# Nanobody mutations at the surface of an Enterococcaceae DUF2922 protein

The target was a DUF2922 domain-containing protein from Enterococcaceae.

Target sequence: MKKLNLNFLNEENKKTTLVPKVASQELTKDEVKDAMMAISALGIFEANGKQLYVTPKSAHYSETIITELF

Starting nanobody, numbered sequentially like the target: DVQLVESGGGSVQAGGSLRLSCAASGKISNVILMGWFRQAPGKEREGVAAGEVGGDSTYYADSVKGRFTVSLDNAENTVYLQMNSLKPEDTALYYCAALDLSKSNSRNPLGPFYWGQGTQVTVSS

Structure prediction before any mutation:
Amino acid sequence: MKKLNLNFLNEENKKTTLVPKVASQELTKDEVKDAMMAISALGIFEANGKQLYVTPKSAHYSETIITELF
Amino acid sequence: DVQLVESGGGSVQAGGSLRLSCAASGKISNVILMGWFRQAPGKEREGVAAGEVGGDSTYYADSVKGRFTVSLDNAENTVYLQMNSLKPEDTALYYCAALDLSKSNSRNPLGPFYWGQGTQVTVSS
Repeated sequence: MKKLNLNFLNEENKKTTLVPKVASQELTKDEVKDAMMAISALGIFEANGKQLYVTPKSAHYSETIITELF
Repeated sequence: DVQLVESGGGSVQAGGSLRLSCAASGKISNVILMGWFRQAPGKEREGVAAGEVGGDSTYYADSVKGRFTVSLDNAENTVYLQMNSLKPEDTALYYCAALDLSKSNSRNPLGPFYWGQGTQVTVSS
């Protein structure tokens, strides 16, 4: 099952990734962009005095495939 | 296609407590965040607190940290807001909100949210 990776820049312009625990496997580019913009607009995502999800940067699905040899 | 039903609002004196609840139903499989916004007369709607669906993360506006606690019952798809040490400045219409990854609206940055009808919280001095 694929994980949805939402890549943001924080307020220090460094990468911060949000990986939702639940996500559809077939979200469109526009749906993901709209969701990321909504997350950035909330302004309540803070850790250690800095805003985490300030600038949407990119998004991708990822998965791990394990092929057993024995 | 997400329905949100709020309850728990009311009037209380400063220093008092209230607990809000909001149950979500419908097509909730892409709801990743549930939380609370508020809007006081003459002000913009602002985020108050939110929790990650299926996870442990919670987030708070600076003005409520240490006084409000958001929690989620993932089995019942219900989000709660425990409001302690209430101040007159907390007086507002409080909205339950759910962020749905599949709800798109490029004209509105809050478009991916479903909203409840709101519950009034009034804090008198």

All structures and effects on binding described here came from a structure prediction model, and none was measured at the bench.

## The hydrophobic surface around target F45 and L42

The first variant carried L33F in the nanobody's CDR1, where the leucine had rested against target F45. The calculation favored it. The phenylalanine kept that contact and also reached L18 on a target strand, so a larger, flat side chain probably filled the space between these hydrophobic residues better. This variant became the template, the best design so far and the basis for further mutations.

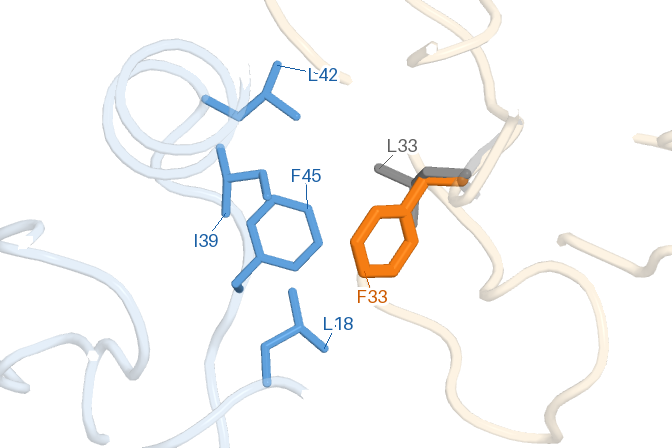
L33F is shown with target L18, I39, L42 and F45, with the old side chain in gray, the new one in orange and the target residues in blue. In every panel, a dashed line is a polar contact in that particular model; a bond that most other predictions lack is treated as absent in the text.

F33Y/G54Q changed that ring, which lay against target L18 and F45, along with a CDR2 glycine that only grazed target K21. The pair underperformed the template in silico. Y33 kept the same partners, and Q54 leaned on target K21 and V22. A hydroxyl may have been costly in nonpolar surroundings, or the loop may have needed its flexible glycine; the two effects could not be separated.

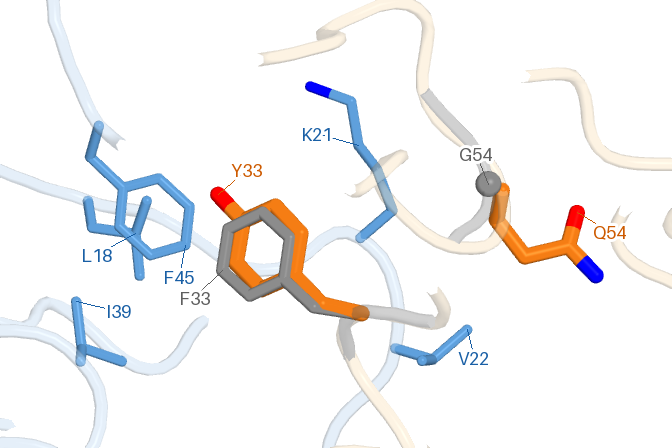
F33Y/G54Q is shown with target L18, K21, V22, I39 and F45.

In CDR3, F113Y added a hydroxyl to a ring that sat against A38 and L42 of the target helix. The predicted effect was neutral, and F113 stayed. The tyrosine still touched A38 and hydrogen-bonded to its backbone, but it no longer met L42. The polar gain and the hydrophobic loss may have roughly canceled.

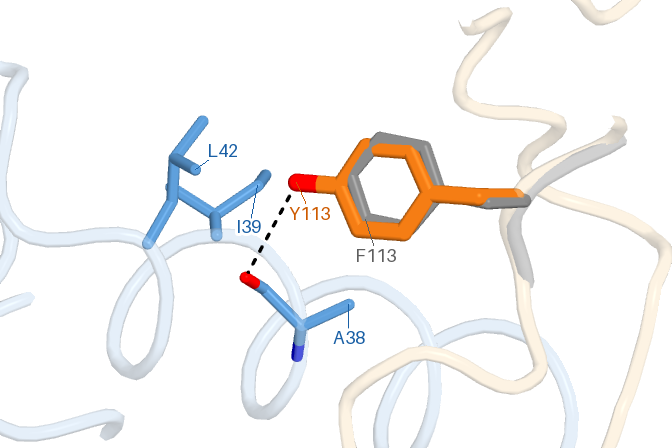
F113Y is shown beside target A38, I39 and L42.

Y59I replaced the CDR2 tyrosine that covered target I44 and F45. This was computed to be unfavorable. The model could not place the variant with confidence, leaving no contacts to interpret. One possibility is that a short, branched side chain could not cover this patch as the broad ring had.

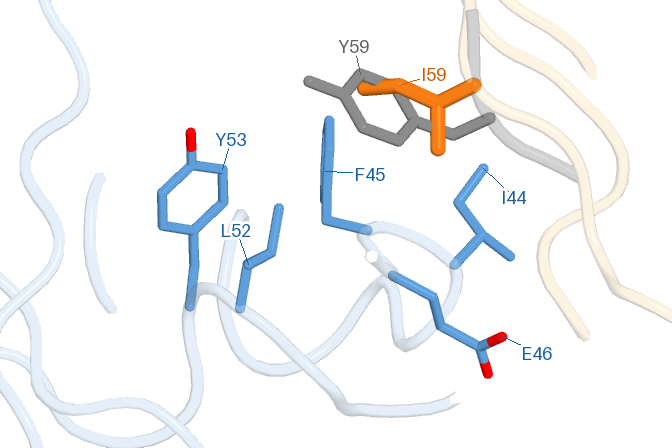
Y59I is shown with target I44, F45, E46, L52 and Y53.

## The target loop from V19 to L27

L101G removed a CDR3 side chain that nestled against target A23 and L27. The calculation strongly disfavored it, and no reliable binding arrangement emerged. The leucine had probably served as a hydrophobic anchor, and glycine would both vacate that space and loosen CDR3.

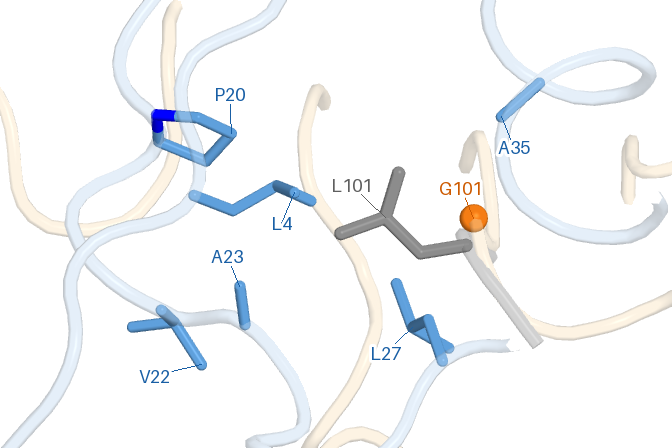
L101G is shown among target L4, P20, V22, A23, L27 and A35.

Next came E52I in CDR2, where the template's glutamate lay alongside target K21 and formed a salt bridge with it. The predicted effect was strongly negative. With the variant's position on the target uncertain, the explanation remained an inference: isoleucine offered the lysine no counter-charge, and its branching might also have disturbed CDR2.

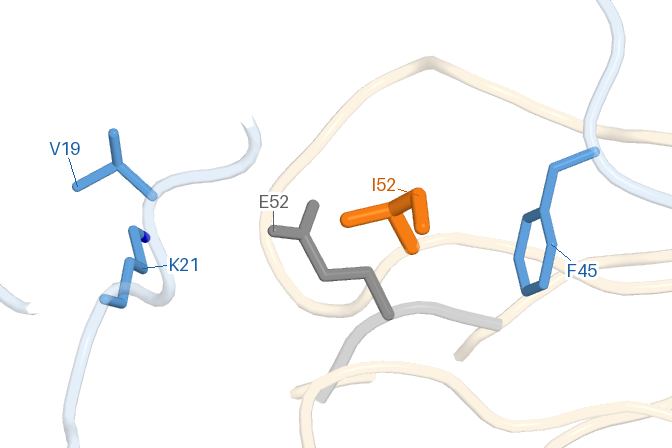
E52I is shown near target V19, K21 and F45.

G55R/S102K put long, basic side chains in two places. G55 in CDR2 had only brushed target K21, and S102 in CDR3 had been at the margin of target L27 and E31. This variant outperformed the template in silico and replaced it.

R55 hydrogen-bonded to the backbone of target V19 and lay along K21, despite their like charges. K102 rested on target L27 and E31 and formed a salt bridge with the latter. Elsewhere, binder F33 gained contact with target I39 and binder L99 with target A38, while binder N30 eased off target S24. Both new side chains plausibly helped by reaching polar partners, but neither was tested alone.

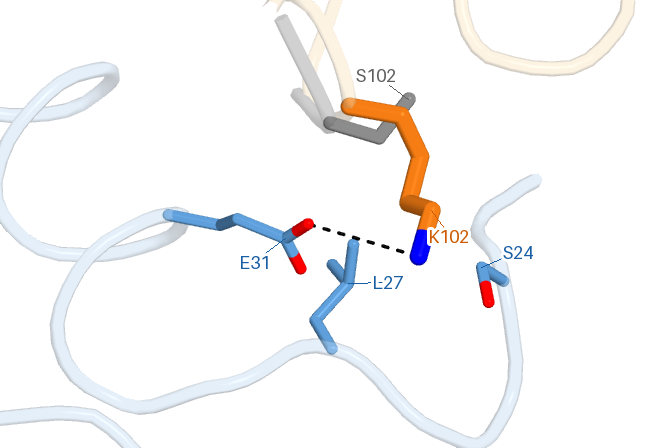
S102K is shown with target S24, L27 and E31.

I32Q/L99G altered two hydrophobic residues: I32 in CDR1, which touched target P20, and L99 in CDR3, which met target A38 and I39. The combination was computed to be highly unfavorable, and the model settled on no trustworthy complex. Making one contact polar and deleting the other side chain probably cost too much nonpolar packing, although the share of each was unknown.

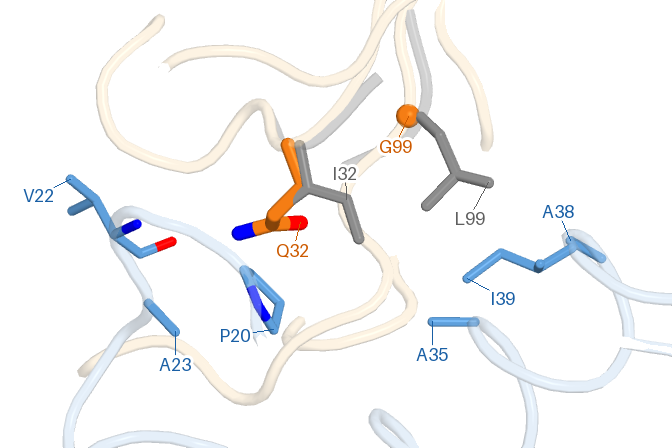
I32Q/L99G, laid onto the earlier design's pose, is shown with target P20, V22, A23, A35, A38 and I39.

## The target helix and the edges of the interface

F113I exchanged the CDR3 ring lying against target A38 and L42 for a smaller aliphatic group. The predicted effect was positive, and the mutation joined the template. I113 kept both partners, and binder L110 now reached target A41 and L42, although the salt bridge from framework K65 to target E46 disappeared. Tyrosine had brought no gain here, so shedding the ring may have let CDR3 settle more snugly against the helix.

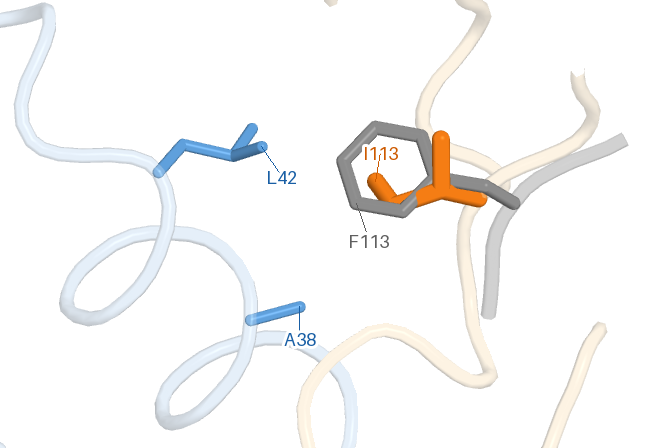
F113I is shown against target A38 and L42.

N105D introduced a negative charge at a CDR3 residue whose backbone hydrogen-bonded to target D34. The calculation was essentially indifferent, and N105 was retained. Aspartate made the same bond, presumably because a small polar side chain of similar shape left the main chain where it was.

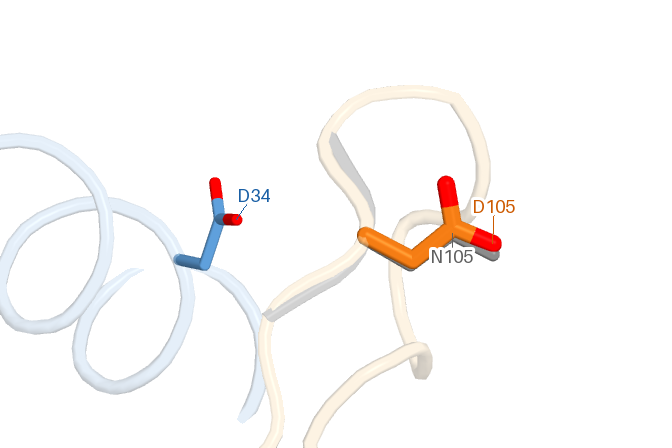
N105D is shown next to target D34.

In CDR1, S29Y enlarged a serine that had only skimmed target V22. The variant performed about as well as the template in silico and was not carried forward. The tyrosine spread over target V22, A23 and S24, but this wider contact brought no clear predicted benefit, for reasons the contacts did not reveal.

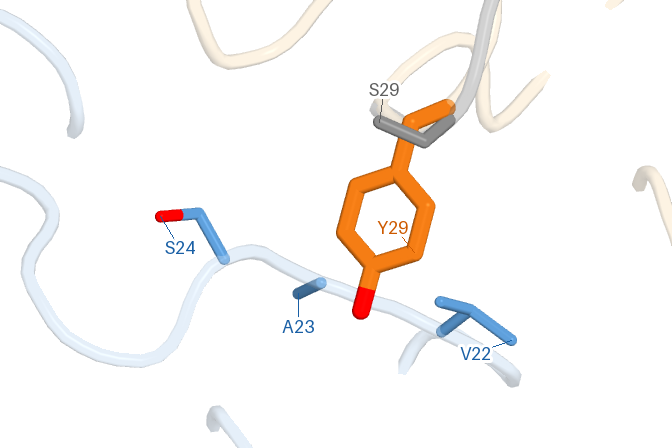
S29Y is shown with target V22, A23 and S24.

S104D changed a CDR3 serine that sat against target E31 and D34 and hydrogen-bonded to D34. It was disfavored by the calculation. The aspartate held no consistent contact with the target, binder N105 lost its backbone bond to D34, and binder L110 left target L42. A carboxylate facing these acidic residues was probably repelled, and it could not donate a hydrogen bond as the hydroxyl could. Charge thus seemed to matter more here than at neighboring position 105.

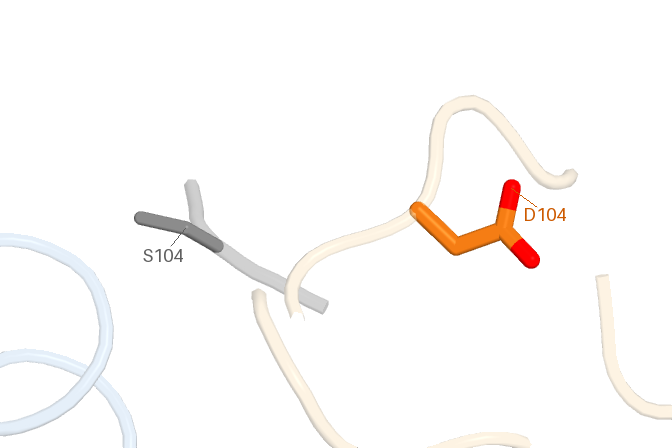
S104D is shown with the old binder laid onto the new pose, with no target residue near enough to be drawn.

L99F put an aromatic ring in place of the CDR3 leucine that met target A38 and I39. The variant underperformed by a wide margin in silico. F99 touched more of the helix, adding A35 and L42, but binder P112 lost target D34 and A35, and binder L110 lost target A41. The ring probably wedged the rest of CDR3 away from the helix, suggesting a space already well filled by leucine.

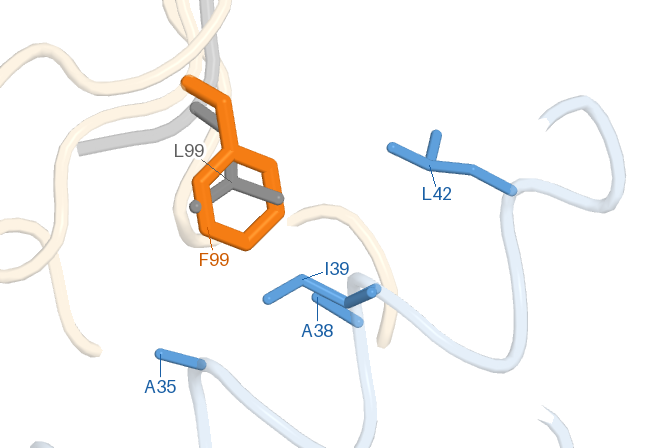
L99F is shown with target A35, A38, I39 and L42.

## CDR contacts across the binding face

F33Y/G54Q was then applied to the current template, in which F33 touched target L18, I39 and F45, and G54 still only grazed target K21. This time the predicted effect was strongly negative. Y33 kept L18 and F45 but lost I39, while Q54 lay against K21 and binder R55 moved its charge away from that lysine. The hydroxyl may have unseated the ring, or glutamine may have reshaped CDR2. The pair had now been disfavored in two backgrounds, still without either mutation being isolated.

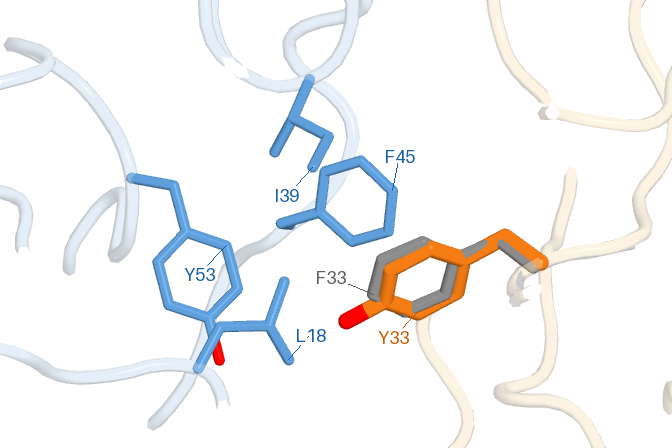
F33Y is shown with target L18, I39, F45 and Y53.

G54R/P112L combined another replacement of the glycine near target K21 with a change to the CDR3 proline that rested on target D34, A35 and A38. The calculation heavily disfavored the pair. R54 contacted K21 and L112 kept the proline's partners, but binder L101 lost target A23 and binder S104 slipped off target E31. R55 again drew its charge away from K21. Glycine and proline both shape backbones, so either loop may have been distorted, and another positive charge near K21 could have added to the cost.

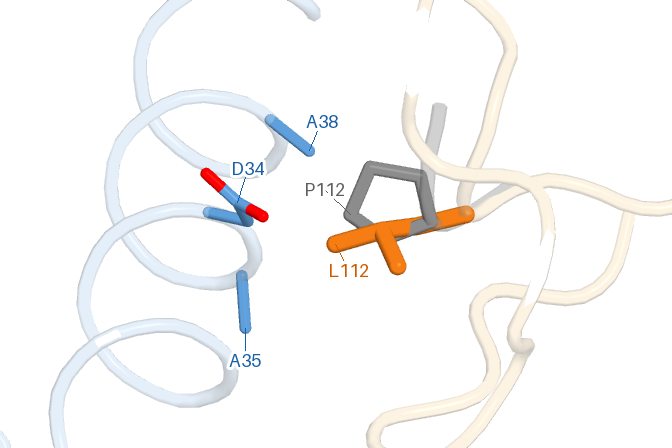
P112L is shown against target D34, A35 and A38.

L99M/S106F made two changes in CDR3, at the leucine against target A38 and I39 and at a serine just within reach of target D34. The result was computed to be very unfavorable. M99 preserved the leucine's contacts and F106 lay on target D30 and D34, while binder S104 lost target E31 and the charge of binder R55 shifted away from target K21. A nonpolar ring against acidic residues was a plausible liability, but the more flexible methionine could also have been responsible.

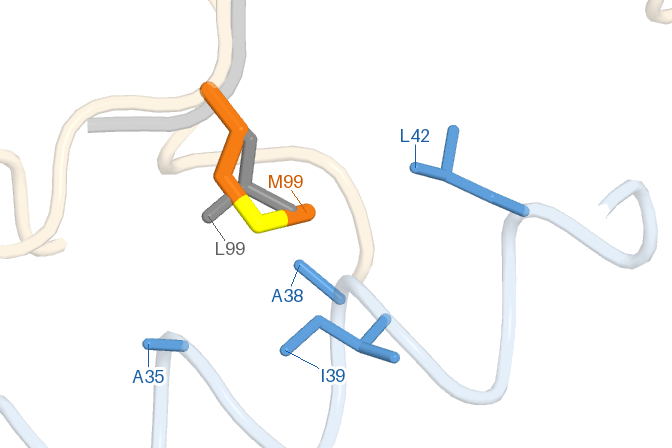
L99M is shown with target A35, A38, I39 and L42.

Y59F/L99W removed the hydroxyl from the CDR2 tyrosine over target I44 and F45, and enlarged the CDR3 leucine at target A38 and I39. In silico, it greatly underperformed the template. F59 left I44 and lay against target F45, E46 and L52, while W99 gave up A38 and touched target I39, L42 and F45. Binder F33 lost target I39, binder L101 lost target A23, and R55 no longer held its charge near target K21. Crowding by tryptophan would agree with the L99F result, but Y59F might have contributed too.

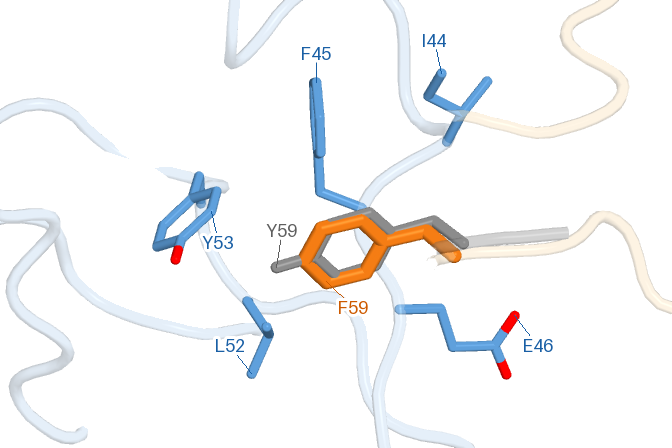
Y59F is shown with target I44, F45, E46, L52 and Y53.

N105L placed a hydrophobic side chain on the CDR3 residue that bonded through its backbone to target D34. The predicted effect was negative. L105 made no persistent target contact, and the hydrogen bond from binder S104 to D34 vanished as well. Since aspartate had been tolerated, a small polar side chain probably helped hold this stretch of loop in shape, even though the bond to the target came from the main chain.

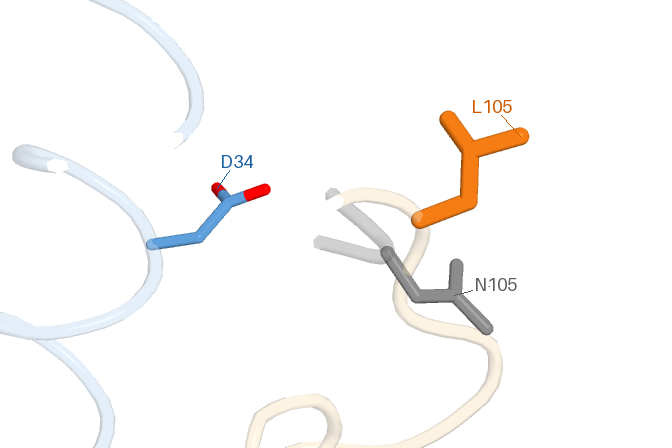
N105L is shown with target D34.

Y59L substituted leucine for the CDR2 tyrosine spanning target I44 and F45. It was sharply disfavored by the calculation. L59 retained only F45, and framework F37 picked up target I44. Binder F33 lost target I39, binder L99 lost target A38, and the charge of binder R55 moved away from target K21. Together with Y59I, this suggested that hydrophobicity alone was insufficient and that the tyrosine's size and shape helped seat the whole nanobody.

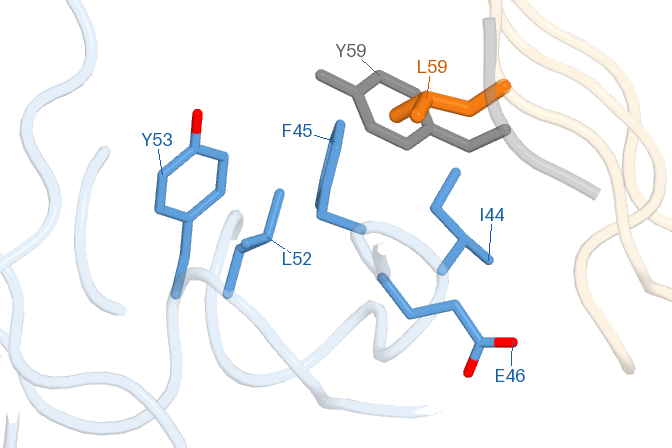
Y59L is shown with target I44, F45, E46, L52 and Y53.

## The interface as a whole

The best design carried L33F/G55R/S102K/F113I. It far outperformed the starting nanobody in silico, and its interface was predicted with confidence.

Final sequence: DVQLVESGGGSVQAGGSLRLSCAASGKISNVIFMGWFRQAPGKEREGVAAGEVGRDSTYYADSVKGRFTVSLDNAENTVYLQMNSLKPEDTALYYCAALDLKKSNSRNPLGPIYWGQGTQVTVSS

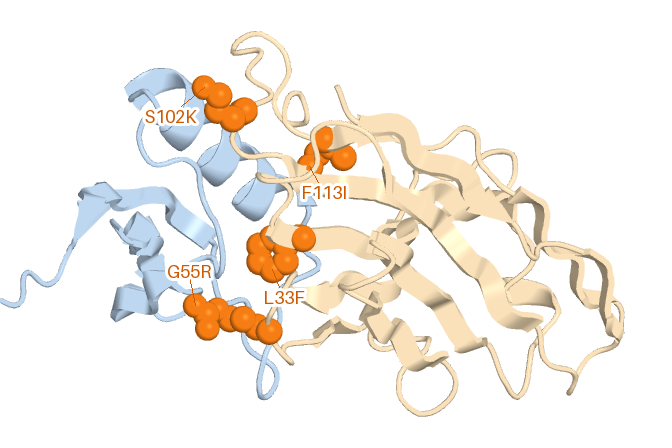
The whole final complex is shown with the target in pale blue, the binder in pale orange and the side chains that differ from the start as orange spheres.

The predictions favored a closely fitted hydrophobic center. On the binder, that meant phenylalanine at 33 against target L18, I39 and F45, tyrosine at 59 over target I44 and F45, and leucine at 101 against target A23 and L27. Along the target helix, they favored moderate aliphatic side chains: leucine at 99 against A38 and I39, and isoleucine at 113 against A38 and L42, with binder L110 and P112 alongside.

Around that center, they favored polar residues suited to their neighbors. Binder R55, at the backbone of target V19, and K102, at target E31, were beneficial as a pair. Near target D34, the model preferred serine at 104 and a small polar residue at 105. Glutamate was preferred to isoleucine at 52, although its salt bridge to target K21 was not among the final contacts.

The calculations argued against an aromatic ring at 99, aliphatic replacements at 59, glycine at 101, an acid at 104 and leucine at 105. Every variant that altered binder I32, G54, S106 or P112 was also disfavored, though always with a second mutation present. Simply touching more of the target was not rewarded; the predictions favored side chains that fitted while leaving the neighboring loops seated.